A methionine on a short helix, ringed by nonpolar binder side chains, marks the site on this target, a carboxypeptidase regulatory-like domain-containing protein from Planctomycetia. All structures and changes in binding described here are computed predictions, not experimental observations.

Target sequence: MKQMSRLALTVCMLVLSGCASSTDLVQVSGSVTVNEKPAAGATVLFHPEDPAAVTASGSVAEDGTFTLVSAMQNGIAPGKYKVTVTWPDASKQPTKEQIMMGTAEPGPDLLKGKYASRDRTSLTAEITPSTTTLNPFEL

Starting minibinder, 79 residues: VLRRIFRNIFRYAKRQYGFDPSSDSDIKAMAELFFRNFVLDDFGGLPPPLAELKRRYPTPEAQFRFAVREFREIAAEEQ

Here is the predicted structure of the unmutated complex.
Amino acid sequence: MKQMSRLALTVCMLVLSGCASSTDLVQVSGSVTVNEKPAAGATVLFHPEDPAAVTASGSVAEDGTFTLVSAMQNGIAPGKYKVTVTWPDASKQPTKEQIMMGTAEPGPDLLKGKYASRDRTSLTAEITPSTTTLNPFEL
Amino acid sequence: VLRRIFRNIFRYAKRQYGFDPSSDSDIKAMAELFFRNFVLDDFGGLPPPLAELKRRYPTPEAQFRFAVREFREIAAEEQ
């Protein structure tokens, strides 16, 4: 135990501590397509039904996939979520300078607001501790 | 100056993403998107007020907490 067992226990404790994050976040990926095309540049928001939980976010990559982040940490807490999707027309977006100066207006949503409201979106997800990949959002 | 920038970003993000300013979970998500889009995504240098923010708060966690506090205060002012 001095050299092999105690060192192994210490290493296992350190590894378990690293793997067993106190946040209990689940590493989840998903995808978004619109008319079978990847919704590259879309933003997904996962609004928890539990008001004590944190809204998670994801950015849709060029291949249509996203991963979820909660308050700067990778992952999402288990629970039920309403999912909003906004897909801005990249050619009509304001510059970051315009946003900071207060002269910006949001460009059009390519989904025409259909999934942009927490109260009206038809999209939902349930995250369990064993969830890894969500069913694709085919919009 | 910095509060005004945060207020402008707050108003834009609320319209762009439909954030609910009465939801603290949405305020945290807004701060996360601010950090990703304006702090980590360096457009050839940060504007001076944002560069000063990074000097004052040198860790990502401190910058995030500052953004959350700013957006909470702005949400309270705009109710």

That methionine is target Met100, which meets binder Ile5, Asn8, Phe38, Pro47 and Leu50. The binder's first helix also follows the target loop around Pro106, while its second runs past target Thr55 to Met72. Binder Asp26 and Asp41 form salt bridges with target Arg118 and Lys96, respectively. Every swap below is made in the binder, on the running best.

## Design 1: Arg15 and Leu33

Swapping Arg15 to Val and Leu33 to Val gives a design inferior to the start by the score. In helix 1, Val15 keeps arginine's contact with target Pro106; in helix 2, Val33 still grazes target Ser57 but no longer Leu45. Binder Gln16 gains a hydrogen bond to the target's Gly107 backbone, but the Asp26 salt bridge disappears, which may contribute to the decline.

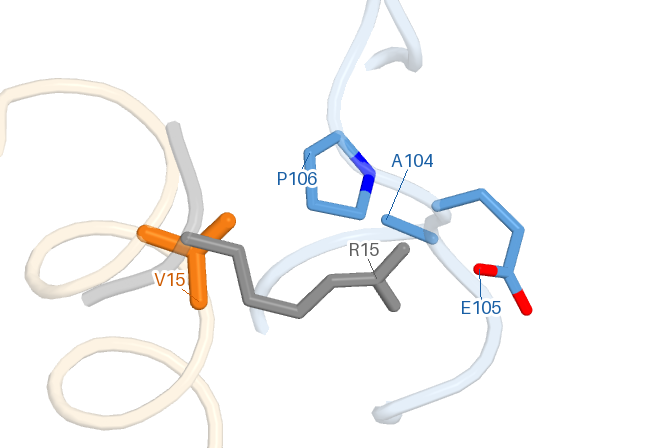
Arg15 to Val, with the old side chain gray, the new one orange, and target Ala104, Glu105 and Pro106 blue. Only one of the repeated predictions is pictured each time, with dashes for its possible hydrogen bonds; the text follows the consensus of the predictions, so the two can differ.

## Design 2: Asn8 and Pro47

Asn8 to His with Pro47 to Leu leaves the score about level, so the start remains the running best. His8, in helix 1, preserves the hydrogen bond to the target's Met100 backbone, adds another to Gly102 and reaches Met101. Loop residue Leu47 rests against target Met100 as proline does. The Asp26 salt bridge is again lost, possibly offsetting the gains.

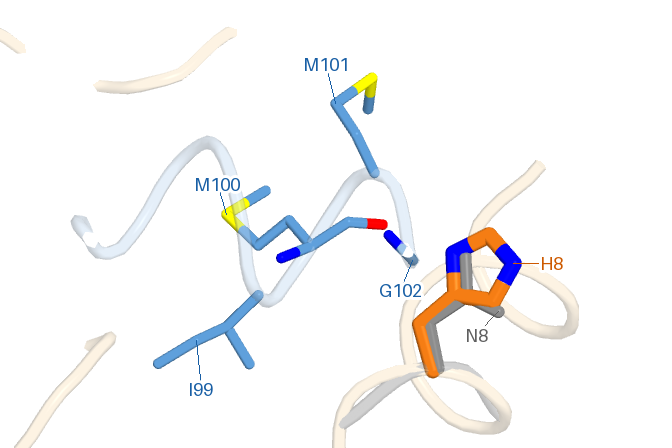
Asn8 to His, beside target Met100, Met101 and Gly102.

## Design 3: Ser25

Ser25 to Ala, in helix 2, is superior by the score and becomes the running best. Alanine stays against target Val54 but gives up serine's contact and hydrogen bond with Thr55, while binder Arg15 gains a hydrogen bond to the target's Ala104 backbone. A small nonpolar side chain that favors helices plausibly suits this spot beside a valine.

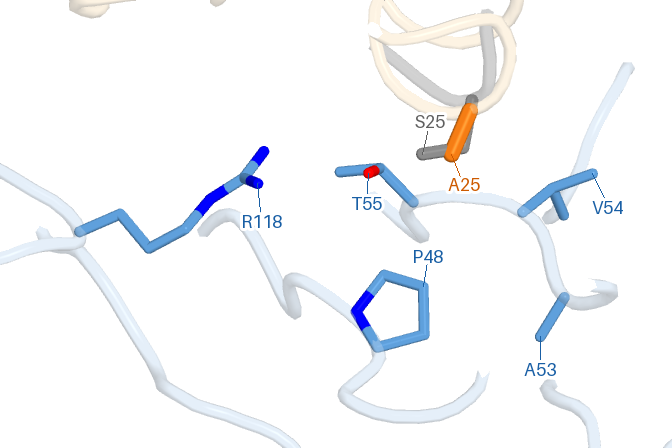
Ser25 to Ala, near target Pro48, Val54 and Thr55.

## Design 4: Phe19 and Ala25

With Phe19 to Trp and Ala25 to Leu, the design is far inferior by the score. Loop residue Trp19 retains contact with target Leu45, and Leu25 extends beyond target Val54 to Ala52 and Ala53. However, binder Asp26 loses its hydrogen bond to target His47, and binder Ile9 and Tyr12 part from target Met100 and Glu105, respectively. The added bulk may shift the binder's seating.

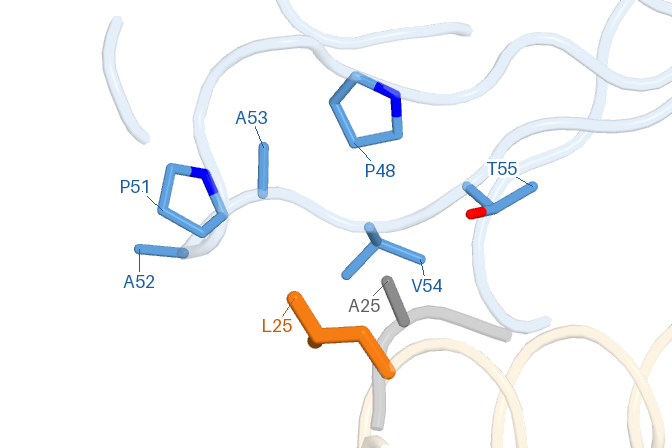
Ala25 to Leu, alongside target Ala52, Ala53 and Val54.

## Design 5: Tyr17

Tyr17 to Phe, in helix 1, is comparable by the score and is not kept. Either ring lies against target Thr43, suggesting that the hydroxyl contributes little.

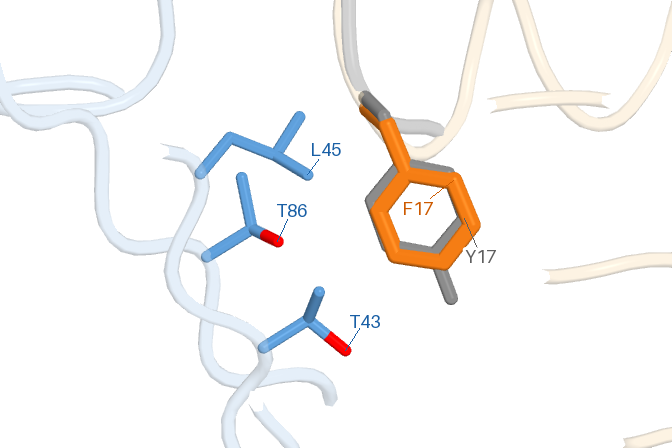
Tyr17 to Phe, with target Thr43, Leu45 and Thr86.

## Design 6: Ser23 and Ala25

Ser23 to Arg together with Ala25 to Ser scores about the same, and design 3 stands. Loop position 23, previously without a stable contact, now meets target Arg118, bringing positive charges together. Ser25 regains its hydrogen bond to target Thr55 and touches Pro48, while binder Arg15 loses its bond to target Ala104. Since this reverses the swap in design 3, Arg23 may offer some compensation despite its charge.

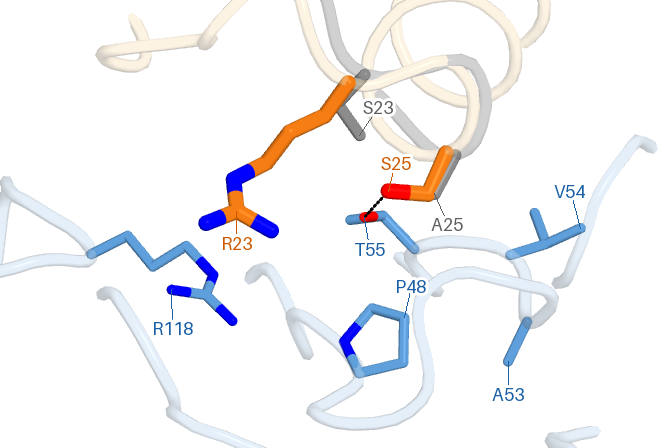
Ala25 to Ser and Ser23 to Arg, near target Val54, Thr55 and Arg118.

## Design 7: Phe19

On its own, Phe19 to Trp is inferior by the score. The larger ring fails to hold phenylalanine's contact with target Leu45, and binder Ile9 again leaves target Met100. The drop is smaller than in design 4, implying that Leu25 adds a penalty there.

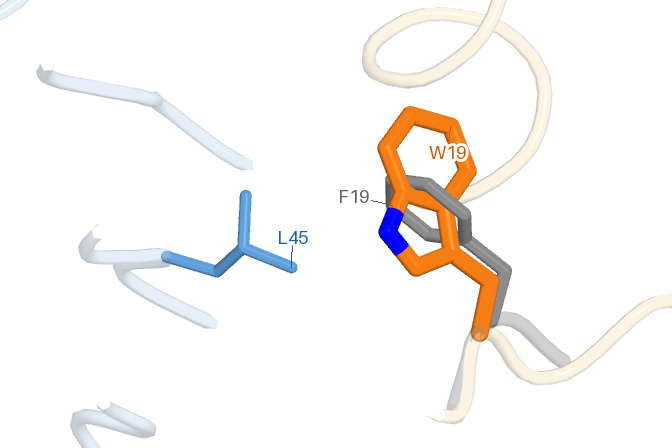
Phe19 to Trp, shown with target Leu45.

## Design 8: Phe35

Phe35 to Val, in helix 2, yields a design superior by the score, and the swap is carried forward. Both side chains contact target Met72, and binder Arg15 loses its hydrogen bond to target Ala104, so the contacts do not explain the gain. A compact nonpolar group is apparently enough beside this methionine.

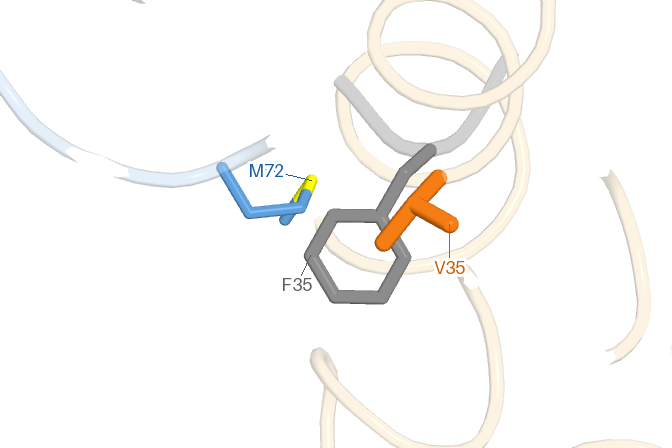
Phe35 to Val, next to target Met72.

## Design 9: Asp20

By the score, Asp20 to Pro is inferior to design 8. Either loop residue only skims target Arg118. Farther away, binder Pro47 gains contact with target Glu97 and binder Phe43 loses target Lys96. Proline may restrict the loop unfavorably, or the negative charge near the arginine may be missed.

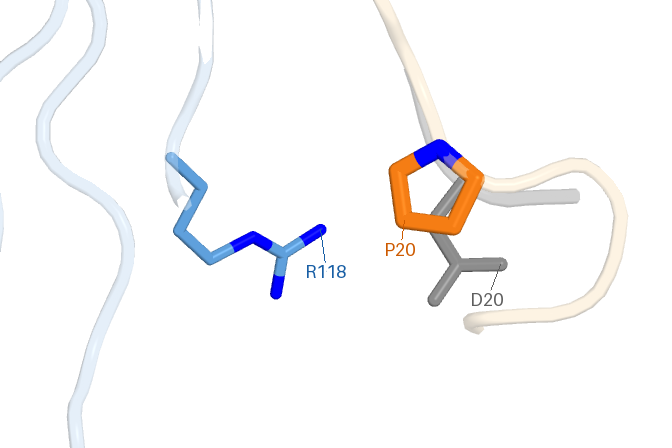
Asp20 to Pro, shown with target Arg118.

## Design 10: Tyr17

Tyr17 to Thr is inferior by the score. In the running best, tyrosine spans target strand residues Thr43 and Leu45, whereas threonine reaches only Thr43. Binder Tyr12 also loses target Glu105. New contacts from binder Gln16 to target Pro88 and binder Leu33 to target Ser57 seem unable to replace the ring.

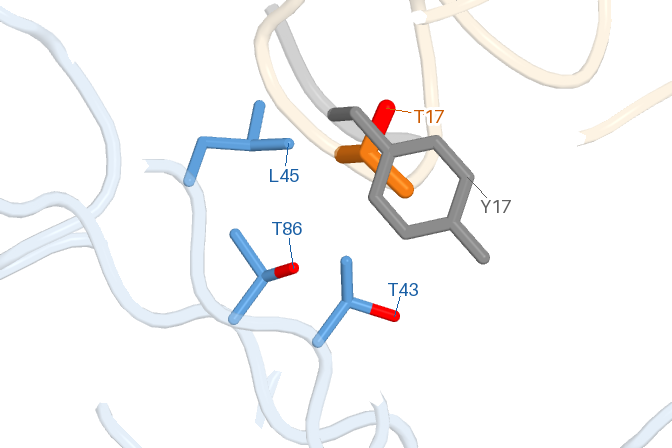
Tyr17 to Thr, with target Thr43, Leu45 and Thr86.

## Design 11: Tyr17

Swapping Tyr17 to Ala gives another design inferior by the score. Alanine makes only glancing contact with target Leu45, Thr86 and Ala116. Binder Gln16 again gains target Pro88, but binder Tyr12 and Lys28 lose target Glu105 and Val54, respectively. With phenylalanine tolerated and both smaller residues penalized, this strand surface appears to favor an aromatic ring.

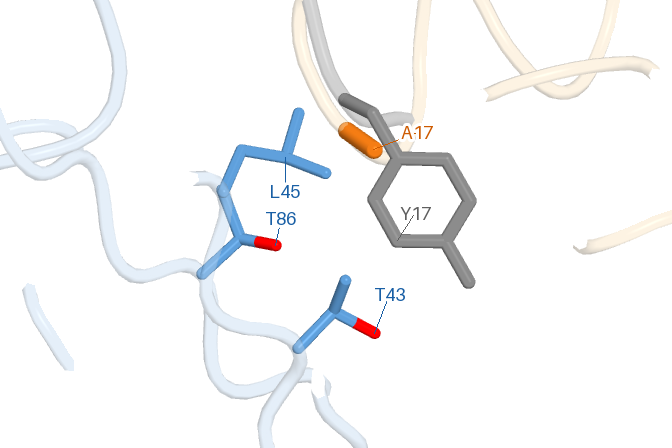
Tyr17 to Ala, with target Thr43, Leu45 and Thr86.

## Design 12: Arg36

Arg36 to Leu, in helix 2, leaves the score essentially unchanged, and design 8 remains the running best. Arginine brushes target Val69 and leucine brushes Met72, so the swap probably trades one marginal contact for another.

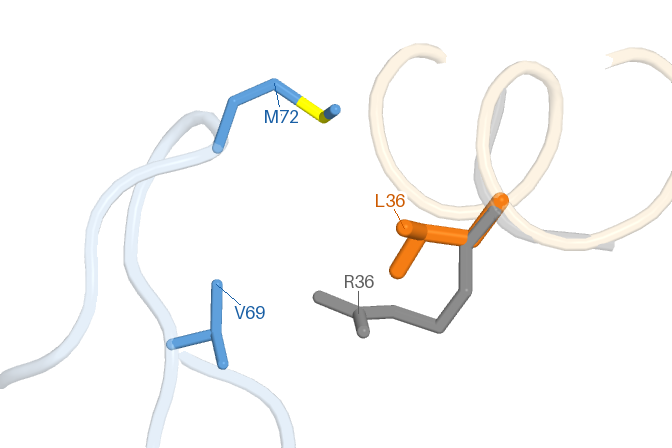
Arg36 to Leu, near target Val69 and Met72.

## Design 13: Phe6 and Ser23

Phe6 to Met with Ser23 to Leu is superior by the score, and both swaps join the running best. Position 6, in helix 1, has no lasting target contact before or after, while Leu23 newly makes light contact with target Arg118. Binder Arg36 gains target Met72 as binder Leu50 loses target Met100. These shifts offer no clear explanation, and neither swap can be credited alone.

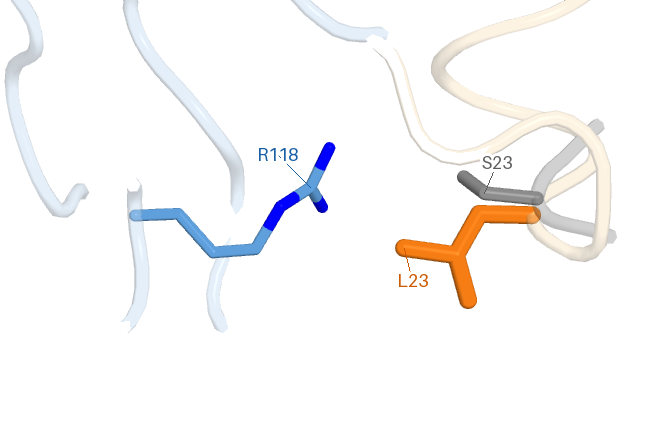
Ser23 to Leu, shown with target Arg118.

## Design 14: Asn8 and Glu32

Combining Asn8 to Leu with Glu32 to Trp is inferior by the score. Leu8 lies against target Met101 and Gly102 but lacks the hydrogen bond to the Met100 backbone. Trp32, in helix 2, still contacts target Val69 and Met72 but forfeits glutamate's bonds to the Ala71 and Met72 backbone. Binder Val35 and Arg36 also leave Met72, with Arg36 bonding to target Ser59 instead. The lost backbone bonds are a likely cost, though the swaps are not tested separately.

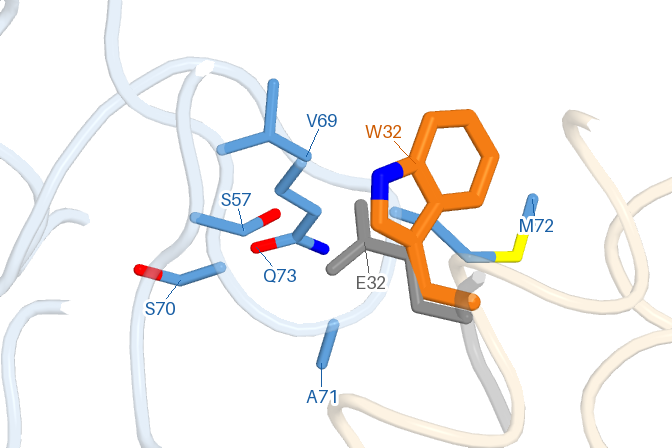
Glu32 to Trp, beside target Val69, Ala71 and Met72.

## Design 15: Arg15 and Asp26

Arg15 to Asn plus Asp26 to Thr is far inferior by the score. Asn15 scarcely reaches target Pro106. Thr26, in helix 2, loses both the hydrogen bond to target Thr55 and the salt bridge to Arg118, and binder Glu32 and Arg36 lose packing against target Ala71 and Met72, respectively. Removing the carboxylate plausibly matters, but Asn15 may share responsibility.

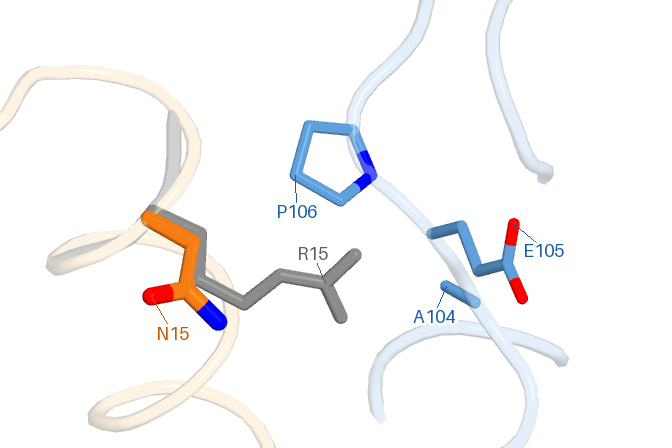
Arg15 to Asn, near target Ala104, Glu105 and Pro106.

## Design 16: Leu33 and Phe43

Leu33 to Tyr with Phe43 to Ser is superior to design 13 by the score, and both swaps are kept. Position 33 moves its faint contact from target Ser57 to Ile99. Loop residue Ser43 gives up phenylalanine's packing against target Lys96, Glu97 and Met100, only grazing Lys96, while the backbone of binder Asp41 gains a hydrogen bond to that lysine. The smaller residue may let the loop settle, although Tyr33 could also contribute.

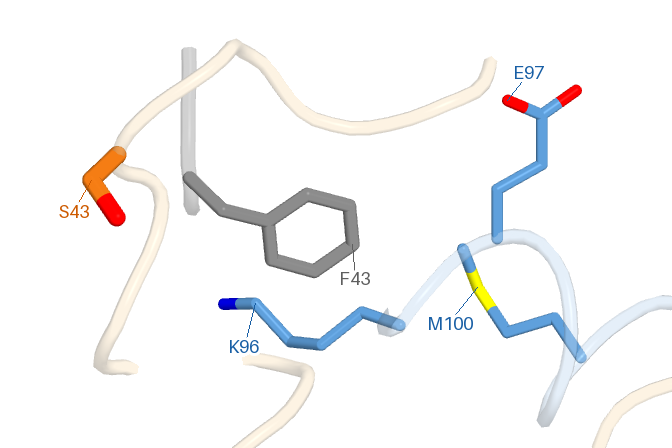
Phe43 to Ser, with target Lys96, Glu97 and Met100.

## What the predictions favor

Design 16 is the overall best and is far superior to the start by the score. It carries Phe6 to Met, Ser23 to Leu, Ser25 to Ala, Leu33 to Tyr, Phe35 to Val and Phe43 to Ser.

Final sequence: VLRRIMRNIFRYAKRQYGFDPSLDADIKAMAEYFVRNFVLDDSGGLPPPLAELKRRYPTPEAQFRFAVREFREIAAEEQ

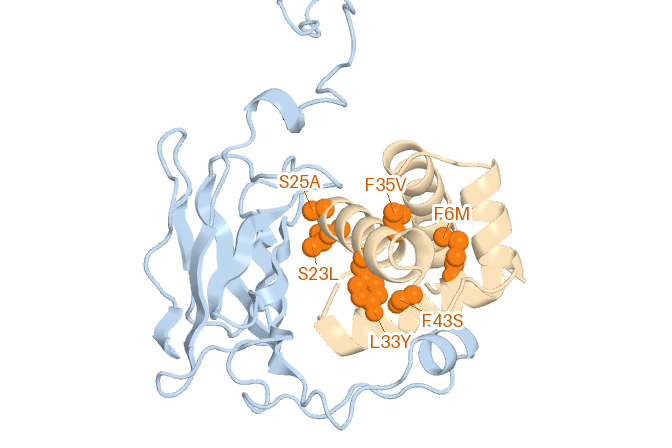
The final complex, with the target pale blue, the binder pale orange and side chains that differ from the start as orange spheres.

The modelled interface rests on nonpolar cover for the target's methionines: binder Ile5, Ile9, Phe38 and Pro47 around Met100, and binder Val35 and Phe64 at Met72. Binder Tyr12 lies among target Pro94, Ile99 and Pro106. Over the target's Thr43 and Leu45 strand, the predictions favor tyrosine or phenylalanine at binder position 17 and phenylalanine at 19. They also favor compact residues at 25 and 35.

The favored designs retain polar anchors too: binder Asn8 and Glu32 bond to target backbone, and binder Asp26 and Asp41 pair with target Arg118 and Lys96. Support for keeping the first three, and Arg15, comes from paired swaps, and Asp41 is never varied. The predictions argue against stripping these polar groups, shrinking position 17, placing tryptophan at 19, especially with leucine at 25, or putting proline at 20.